# Side-chain changes in a minibinder against a PadR family regulator

The target is a DNA-binding transcriptional regulator of the PadR family from Anaerosporobacter, possibly one domain of the full protein.

Target sequence: MSLKHGLLGLLNYNSMTGYDLSKFFSDSLSFFWTATTSQVYRELTTMERDGWVTSEVEVQFSKPNKKIYSITKVGKQELQDWLTNPNIEQDNPSERNPMLMKVFFGAEVSKEIMMDYMAKTKEYYEGKLKELHQAKEIIAYNDVESSKDKILYWRLCESYGEYCCKAILEWIEEAVHSIKEES

Starting binder sequence: PKEEFLSAYEEVKEILKELKEGEEDEELLKKLYKAIHNLMKAFVKVKKEDPEMAKKFRKKLDEIMEMIREVIAVHPSYPPLGLFSFPLHLL

Co-folded model of the target and the binder:
Amino acid sequence: MSLKHGLLGLLNYNSMTGYDLSKFFSDSLSFFWTATTSQVYRELTTMERDGWVTSEVEVQFSKPNKKIYSITKVGKQELQDWLTNPNIEQDNPSERNPMLMKVFFGAEVSKEIMMDYMAKTKEYYEGKLKELHQAKEIIAYNDVESSKDKILYWRLCESYGEYCCKAILEWIEEAVHSIKEES
Amino acid sequence: PKEEFLSAYEEVKEILKELKEGEEDEELLKKLYKAIHNLMKAFVKVKKEDPEMAKKFRKKLDEIMEMIREVIAVHPSYPPLGLFSFPLHLL
């Protein structure tokens, strides 16, 4: 699935330890892809078995040895095949949306309950939008030679999150207005 | 470029220590962003001029990335500073 290709993409940039890969998902990619540390290591084991990556032990002074993963030619081809495959339906799966399900059955609760839910949902997305604006600023400070050609795509992912949050916040404002008028 | 890198490295360390021990400060965060940017630019210059020195300085970049992780752990409400770890690793 896509976790393997995310790991291949990171390793295509540079060889890394399993610790580094796990931290990149938790610290840097969590906006659009979640993975646990155990999922990352499990996938790396499979990818090494399949010949997509190799690993080497690096001996460290005064520290436990660390395992460094590197992408192979087979792994690079797999990444390239995946990136060039217009697999639109699989890339955009239908997902359940509990928030929309609650809204759909909103007539089963009081207007006050739905208004409170909308207010809390608004606070949630306002917080997300603030976080995205902070990410945008941080990404701007990453304009150096080694990352210059990658920044466009990092900003496109951040921008997608902004558009989504703004659209939801705009929808909430209209929903609140509609709920209030229905007396 | 060597002295430029070491100066930026010390500045980033001091700012991260202050952020870890204190409260969120927008001006201090902006100073951090600029200091990390300067650190990255200085490392690129060192790598071009003295690749063996750059290998030695890599350990210092690793220290900065770990300090960032420590700040994140103590202050999860701070901006997503982890986004710096990725470009620092690419150097």
């Amino acid at each position: 699935m896509s976790l393997k290709h995310g790991l291949l993409g990171l390793l295509n940039y540079n060889s890394m330890t399993g610790y580094d890969l796990s931290k990149f998902f938790s610290d840097s990619l969590s906006f659009f892809w979640t993975a646990t540390t155990s999922q990352v290591y499990r996938e790396l084991t499979t990818m090494e078995r399949d010949g997509w990556v190799t690993s080497e032990v690096e001996v460290q002074f005064s520290k436990p040895n660390k395992k460094i993963y590197s992408i192979t030619k087979v792994g690079k081809q797999e990444l390239q095949d995946w990136l060039t495959n217009p697999n639109i339906e699989q890339d955009n799966p239908s997902e359940r949306n509990p928030m929309l399900m609650k809204v759909f059955f909103g007539a089963e609760v009081s207007k006050e309950i739905m208004m409170d839910y909308m207010a809390k949902t608004k606070e949630y997305y306002e917080g997300k939008l603030k976080e995205l604006h902070q990410a945008k600023e941080i990404i701007a400070y990453n304009d150096v030679e080694s990352s210059k050609d990658k920044i466009l795509y990092w900003r496109l992912c951040e921008s997608y999150g902004e558009y989504c949050c703004k659209a939801i916040l705009e929808w909430i404002e209209e929903a609140v207005h509609s709920i209030k008028e229905e007396s | 470029p060597k002295e430029e890198f070491l100066s930026a490295y010390e500045e980033v360390k001091e700012i991260l220590k202050e952020l870890k021990e204190g409260e969120e400060d927008e001006e201090l965060l902006k100073k951090l962003y600029k200091a990390i940017h300067n650190l990255m630019k200085a490392f690129v210059k060192v790598k071009k001029e003295d690749p063996e020195m750059a290998k030695k300085f890599r350990k210092k970049l690793d220290e900065i990335m770990e300090m960032i992780r420590e700040v994140i752990a103590v202050h999860p409400s701070y901006p997503p500073l982890g986004l710096f770890s990725f470009p620092l690793h690419l150097l």

All structures and outcomes here are computed predictions, and none has been tested experimentally.

## Binder contacts around target I138 and Y141

F84I is predicted to weaken binding greatly relative to the starting design. F84, in binder helix 4, lies against target I138, Y141 and N142, whereas the mutant cannot be placed reliably on the target. The shorter, branched isoleucine probably cannot cover the surface that the flat ring does.

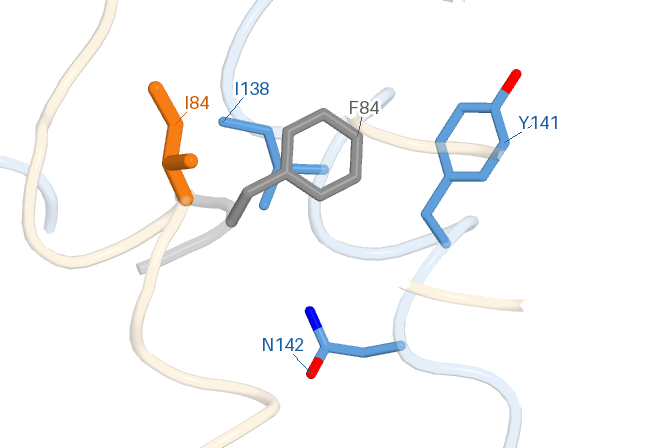
Binder F84I beside target I138, Y141 and N142, with the old side chain in gray, the new one in orange and target residues in blue. The close-ups each come from a single predicted structure, whose polar contacts are dashed; a bond that most other predictions lack is treated as absent in the text.

With Y33I+K34F, the modelled interaction gets much weaker. In binder helix 2, Y33 rests on target E137, I138 and Y141, and K34 also meets Y141. No dependable binding arrangement emerges for the mutant, so the loss of a ring at 33 cannot be separated from the addition of one at 34.

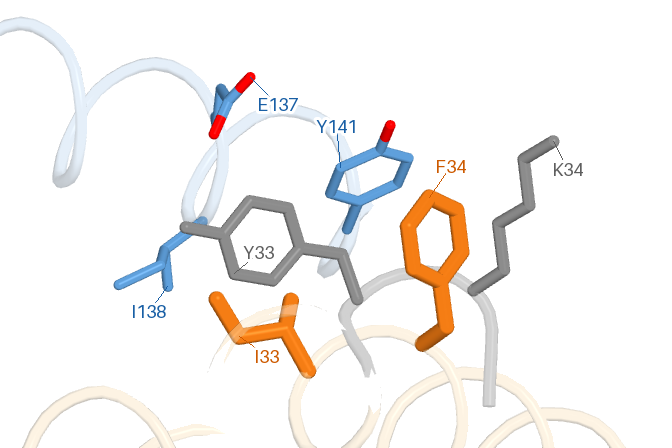
Binder Y33I+K34F with target E137, I138 and Y141.

H37F+K48N is also predicted to weaken binding sharply. In helix 2, binder H37 touches target Y141 and hydrogen-bonds to its backbone, while binder K48 forms a salt bridge with target E145. Phenylalanine cannot make that hydrogen bond and asparagine carries no charge, but the mutant's placement is too uncertain to show which matters.

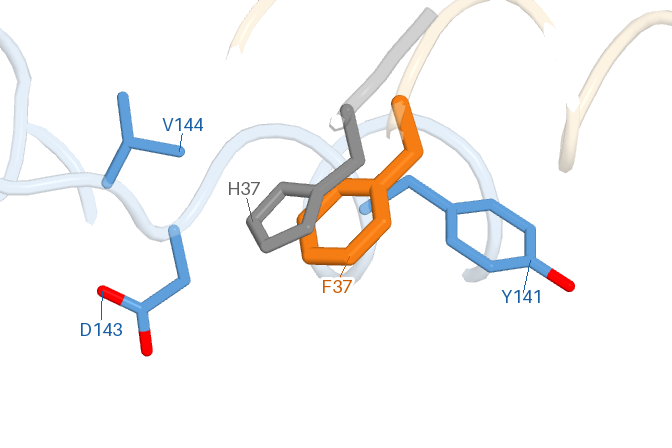
Binder H37F near target Y141, D143 and V144.

Y33L alone makes the modelled interaction far weaker. The tyrosine's contacts with target E137, I138 and Y141 give way to an ill-defined complex. Leucine is still hydrophobic, which suggests that the shape or reach of the side chain matters here.

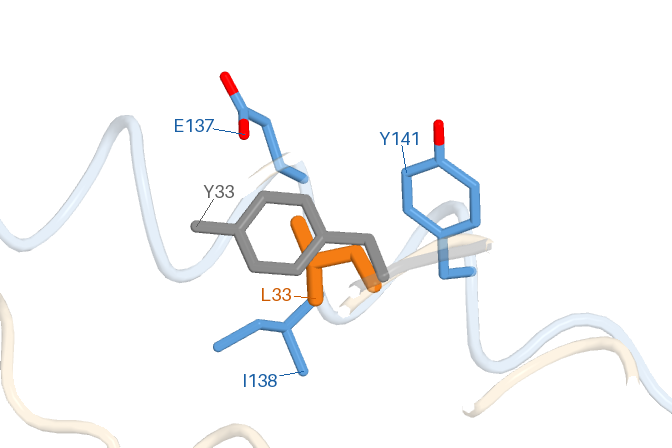
Binder Y33L beside target E137, I138 and Y141.

## Binder helix 4 and its flanking helices

A large predicted loss of binding follows K30R+P80S. Binder K30, in helix 2, pairs with target E137, and binder P80, in helix 4, nestles among target F31, E131, Q134, A135 and I138. Arginine keeps the charge, while serine gives up a rigid, nonpolar ring. Either could be responsible, as the mutant has no trustworthy position on the target.

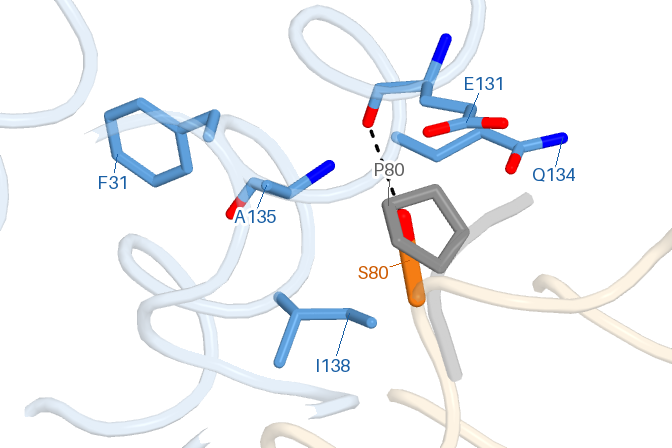
Binder P80S among target F31, E131, Q134, A135 and I138.

For H37F+P79L, the modelled interaction is again much weaker, with no reliable complex to inspect. The changes remove binder H37's ability to bond to the backbone of target Y141 and replace the helix 4 proline that touches target Q134. Both mutants containing H37F fare badly, which casts suspicion on that change without isolating it.

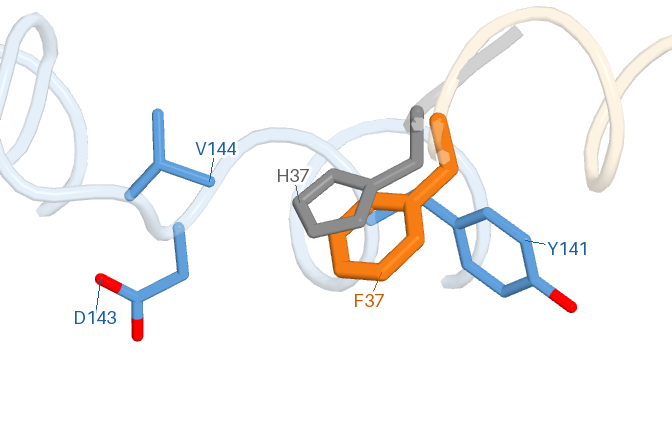
Binder H37F shown with target Y141, D143 and V144.

R69S+P80S is predicted to weaken binding. Binder R69, in helix 3, reaches target K23, and P80 sits by target F31 and A135. Small polar serines may leave both sites poorly filled, although the mutant's contacts are unresolved. P80S now features in two unfavorable pairs, but its own effect is unknown.

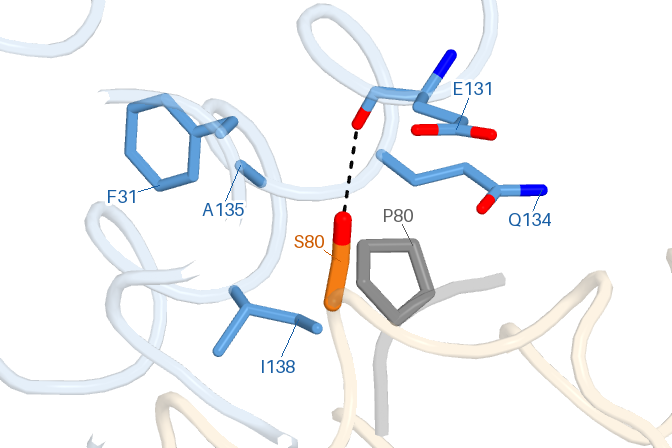
Binder P80S next to target F31, E131, Q134, A135 and I138.

The modelled interaction gets weaker with L83I. Binder L83, in helix 4, fits against target S28, F31 and A135, and the isoleucine mutant finds no convincing fit. Because the two residues are isomers, the likely cause is shape: isoleucine branches closer to the backbone and is less well accommodated in helices.

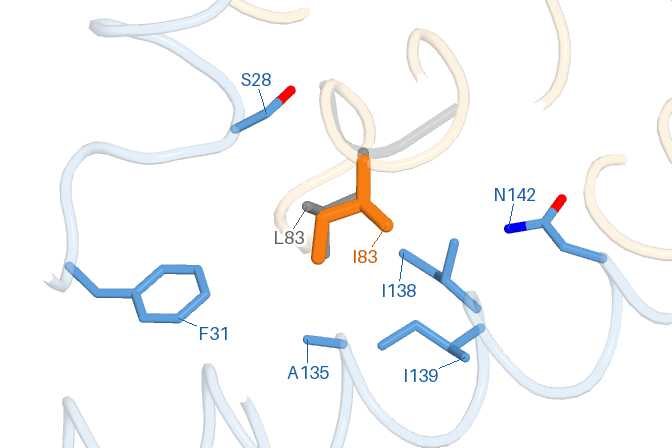
Binder L83I with target S28, F31, A135, I138, I139 and N142.

P87N is predicted to strengthen binding and becomes the running best. The helix 4 proline simply touches target N142. Asparagine keeps that contact, hydrogen-bonds to both the side chain and backbone of N142, and reaches target W154. Elsewhere, binder I72 meets target D27 and binder L83 meets target I138, while binder L90 leaves target K150. The gain plausibly comes from giving N142 a polar partner, and removing a proline may also relax the helix.

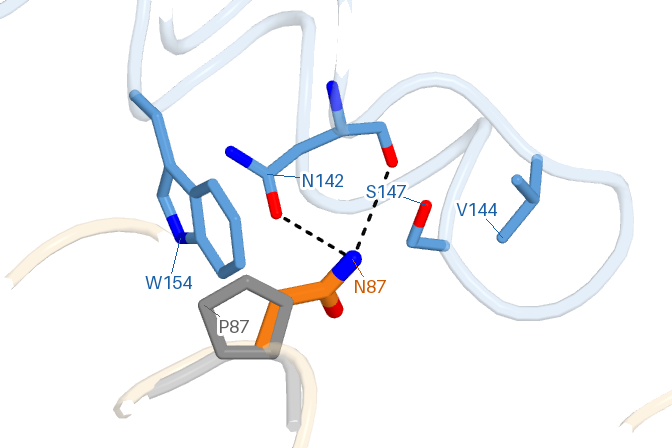
Binder P87N near target N142, V144, S147 and W154.

Added to that design, P79R+F86L makes the modelled interaction stronger, and both changes join the running best. Binder R79 trades the proline's contact with target Q134 for one with D27 and a salt bridge to E131. Further along helix 4, L86 retains target F24 and W154, gives up L10 and Y13, and picks up S28. Binder L83 also gains target I139 and W154. The charge pairing and the repacking are both plausible contributors.

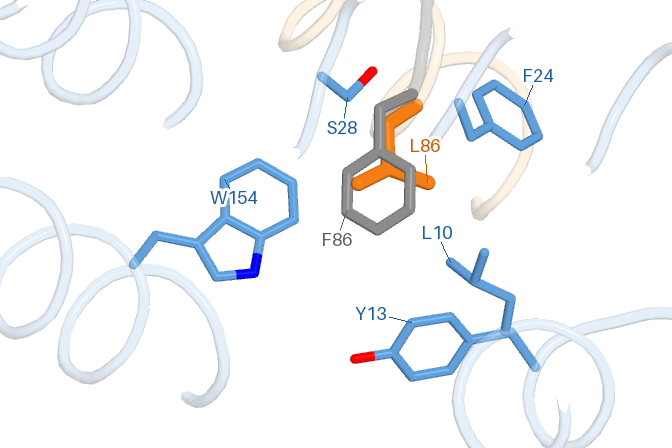
Binder F86L among target L10, Y13, F24, S28 and W154.

## The rim of the interface

E66V+G82Y is predicted to weaken binding relative to the running best. Binder E66, in helix 3, hydrogen-bonds to target Y19, but valine makes no lasting contact. In helix 4, the backbone bond from binder G82 to target S28 disappears, and the tyrosine leans on target D27 instead. Binder I72 and R79 both lose D27, suggesting that the ring crowds them out, although the lost Y19 bond may matter too.

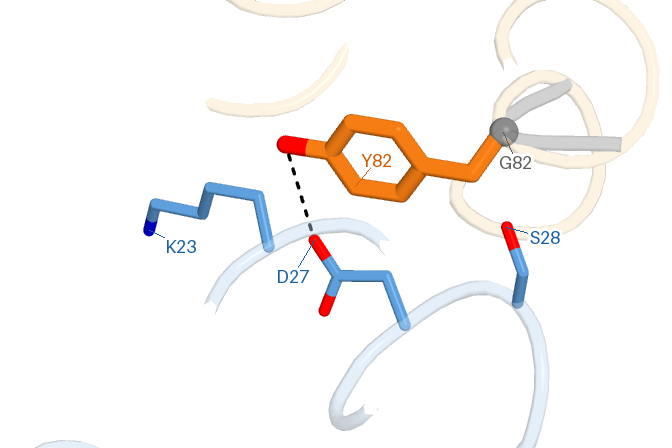
Binder G82Y beside target K23, D27 and S28.

Under Y33I+H37Y, the modelled interaction gets weaker. Binder I33 still reaches target E137, I138 and Y141, so a ring is not essential for those contacts in this background. Binder Y37 touches target Y141 and V144 but lacks the histidine's bond to the Y141 backbone. The salt bridges from binder K30 to target E137 and binder K48 to target E145 also vanish, perhaps because helix 2 sits differently.

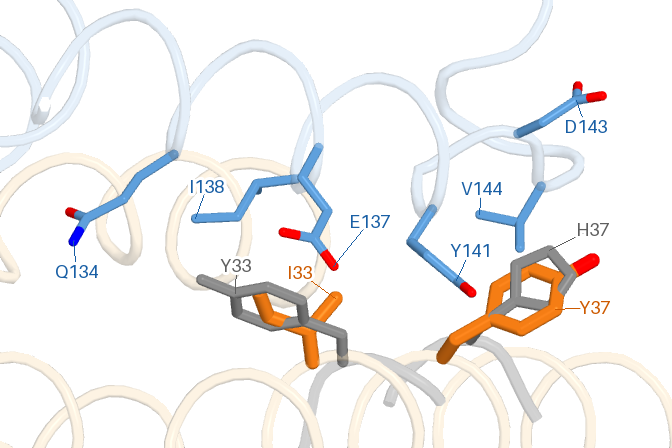
Binder Y33I+H37Y with target Q134, E137, I138, Y141, D143 and V144.

Weaker binding is also predicted for V44H+L90S. In helix 2, binder V44 only grazes the target loop from V144 to S146, while histidine presses against E145 and S146. At the end of helix 4, S90 keeps the leucine's neighbors, target Y13 and K150, but offers less nonpolar surface. The binder's K48 salt bridge and E66 hydrogen bond are lost, and E66 lies near the like charge of target D20. These costs may outweigh the added loop contact.

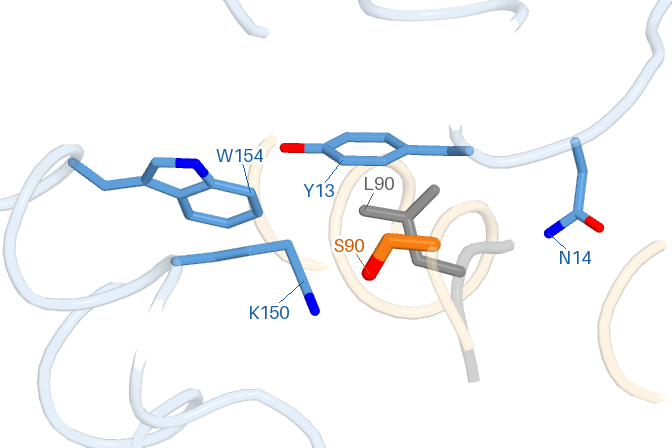
Binder L90S near target Y13, N14, K150 and W154.

R79N is predicted to weaken binding. The binder's asparagine stays against target D27 and forms hydrogen bonds to target S30 and the backbone of S26, but the salt bridge to E131 is gone. This single change suggests that a long, positive side chain suits these acidic neighbors better than a short, neutral one, despite the new bonds.

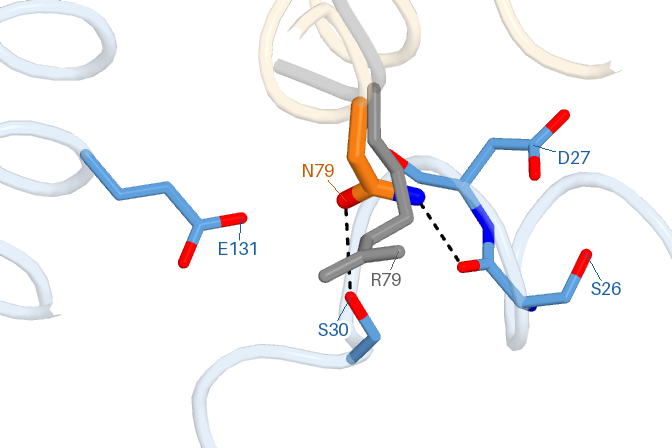
Binder R79N with target S26, D27, S30 and E131.

## Binder contacts around target N142 and Q134

With M40Q+L90I, the modelled interaction gets stronger, and the pair enters the running best. Binder M40, in helix 2, lies against target N142 and V144, whereas glutamine hydrogen-bonds to N142 and the backbone of Y141. Binder I90 keeps target Y13 and K150 and adds W154. Binder L83 gains a backbone bond to N142 but loses I138 and W154, and binder N87 retains only the backbone one of its bonds to N142. The rearranged polar network, the fit at 90, or both may explain the gain.

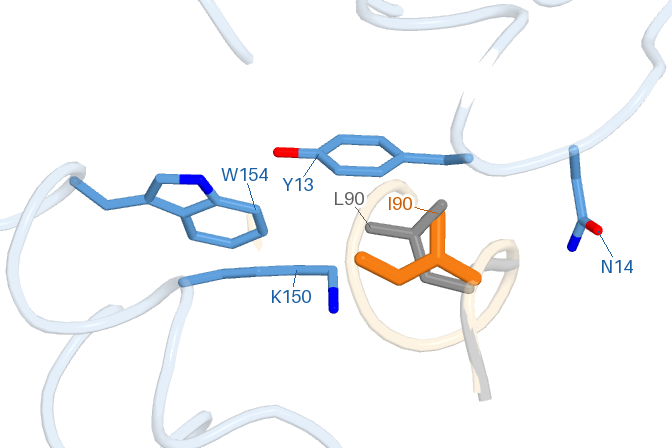
Binder L90I beside target Y13, N14, K150 and W154.

A73D+P80G is predicted to weaken binding against this new running best. In helix 3, binder A73 has no persistent partner, and aspartate adds a salt bridge to target K23. However, binder P80's contacts with target E131, Q134 and A135 give way to glycine's faint brush with D27, Q134 and I138. Binder E66 also loses its bond to target Y19. Lost packing and a more flexible backbone may cost more than the new charge pair supplies.

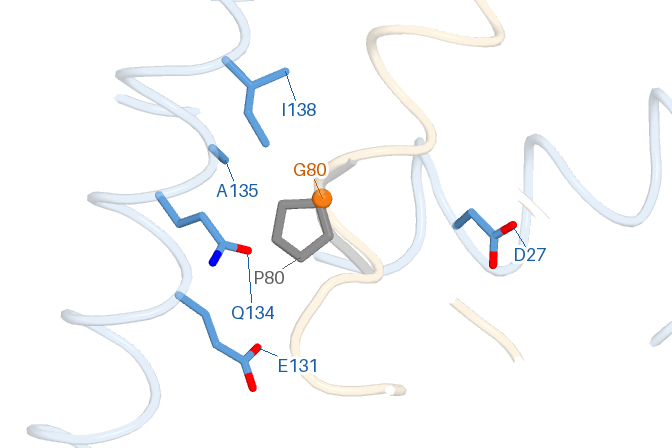
Binder P80G near target D27, E131, Q134, A135 and I138.

## The final design and what the target wants

The best design overall carries M40Q+P79R+F86L+P87N+L90I. It is predicted to bind far more strongly than the starting design, and its interface is modelled with confidence.

Final binder sequence: PKEEFLSAYEEVKEILKELKEGEEDEELLKKLYKAIHNLQKAFVKVKKEDPEMAKKFRKKLDEIMEMIREVIAVHPSYRPLGLFSLNLHIL

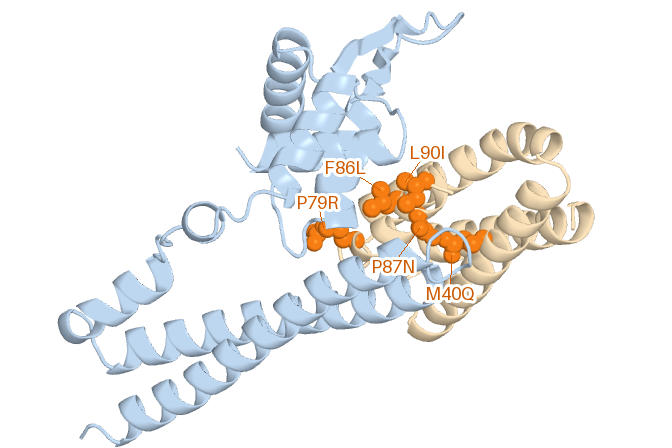
The whole final complex, with the target in pale blue, the binder in pale orange and side chains that differ from the start as orange spheres.

The predictions favor a closely fitted hydrophobic core on binder helix 4. Phenylalanine at 84 covers target I138 and Y141, and leucine at 83 meets target F31, A135 and I139. Tyrosine at 33 supports this patch from helix 2. Evidence from paired changes also points to proline at 80, glycine at 82, and aliphatic residues at 86 and 90 against target W154.

Around this core, the predictions favor well-placed polar groups. Target N142 and the Y141 backbone accept asparagine at binder 87 and, with less direct evidence, glutamine at 40 and histidine at 37. Arginine at binder 79 suits target D27 and E131. The best design also keeps binder K30 and K48 opposite target E137 and E145, and binder E66 opposite target Y19.

The clearest changes to avoid are isoleucine at binder 83 or 84, leucine at 33 and asparagine at 79. Less certainly, the predictions disfavor serine or glycine at 80, a bulky ring at 82, phenylalanine or tyrosine at 37, and new rim contacts that come at the expense of existing salt bridges and hydrogen bonds.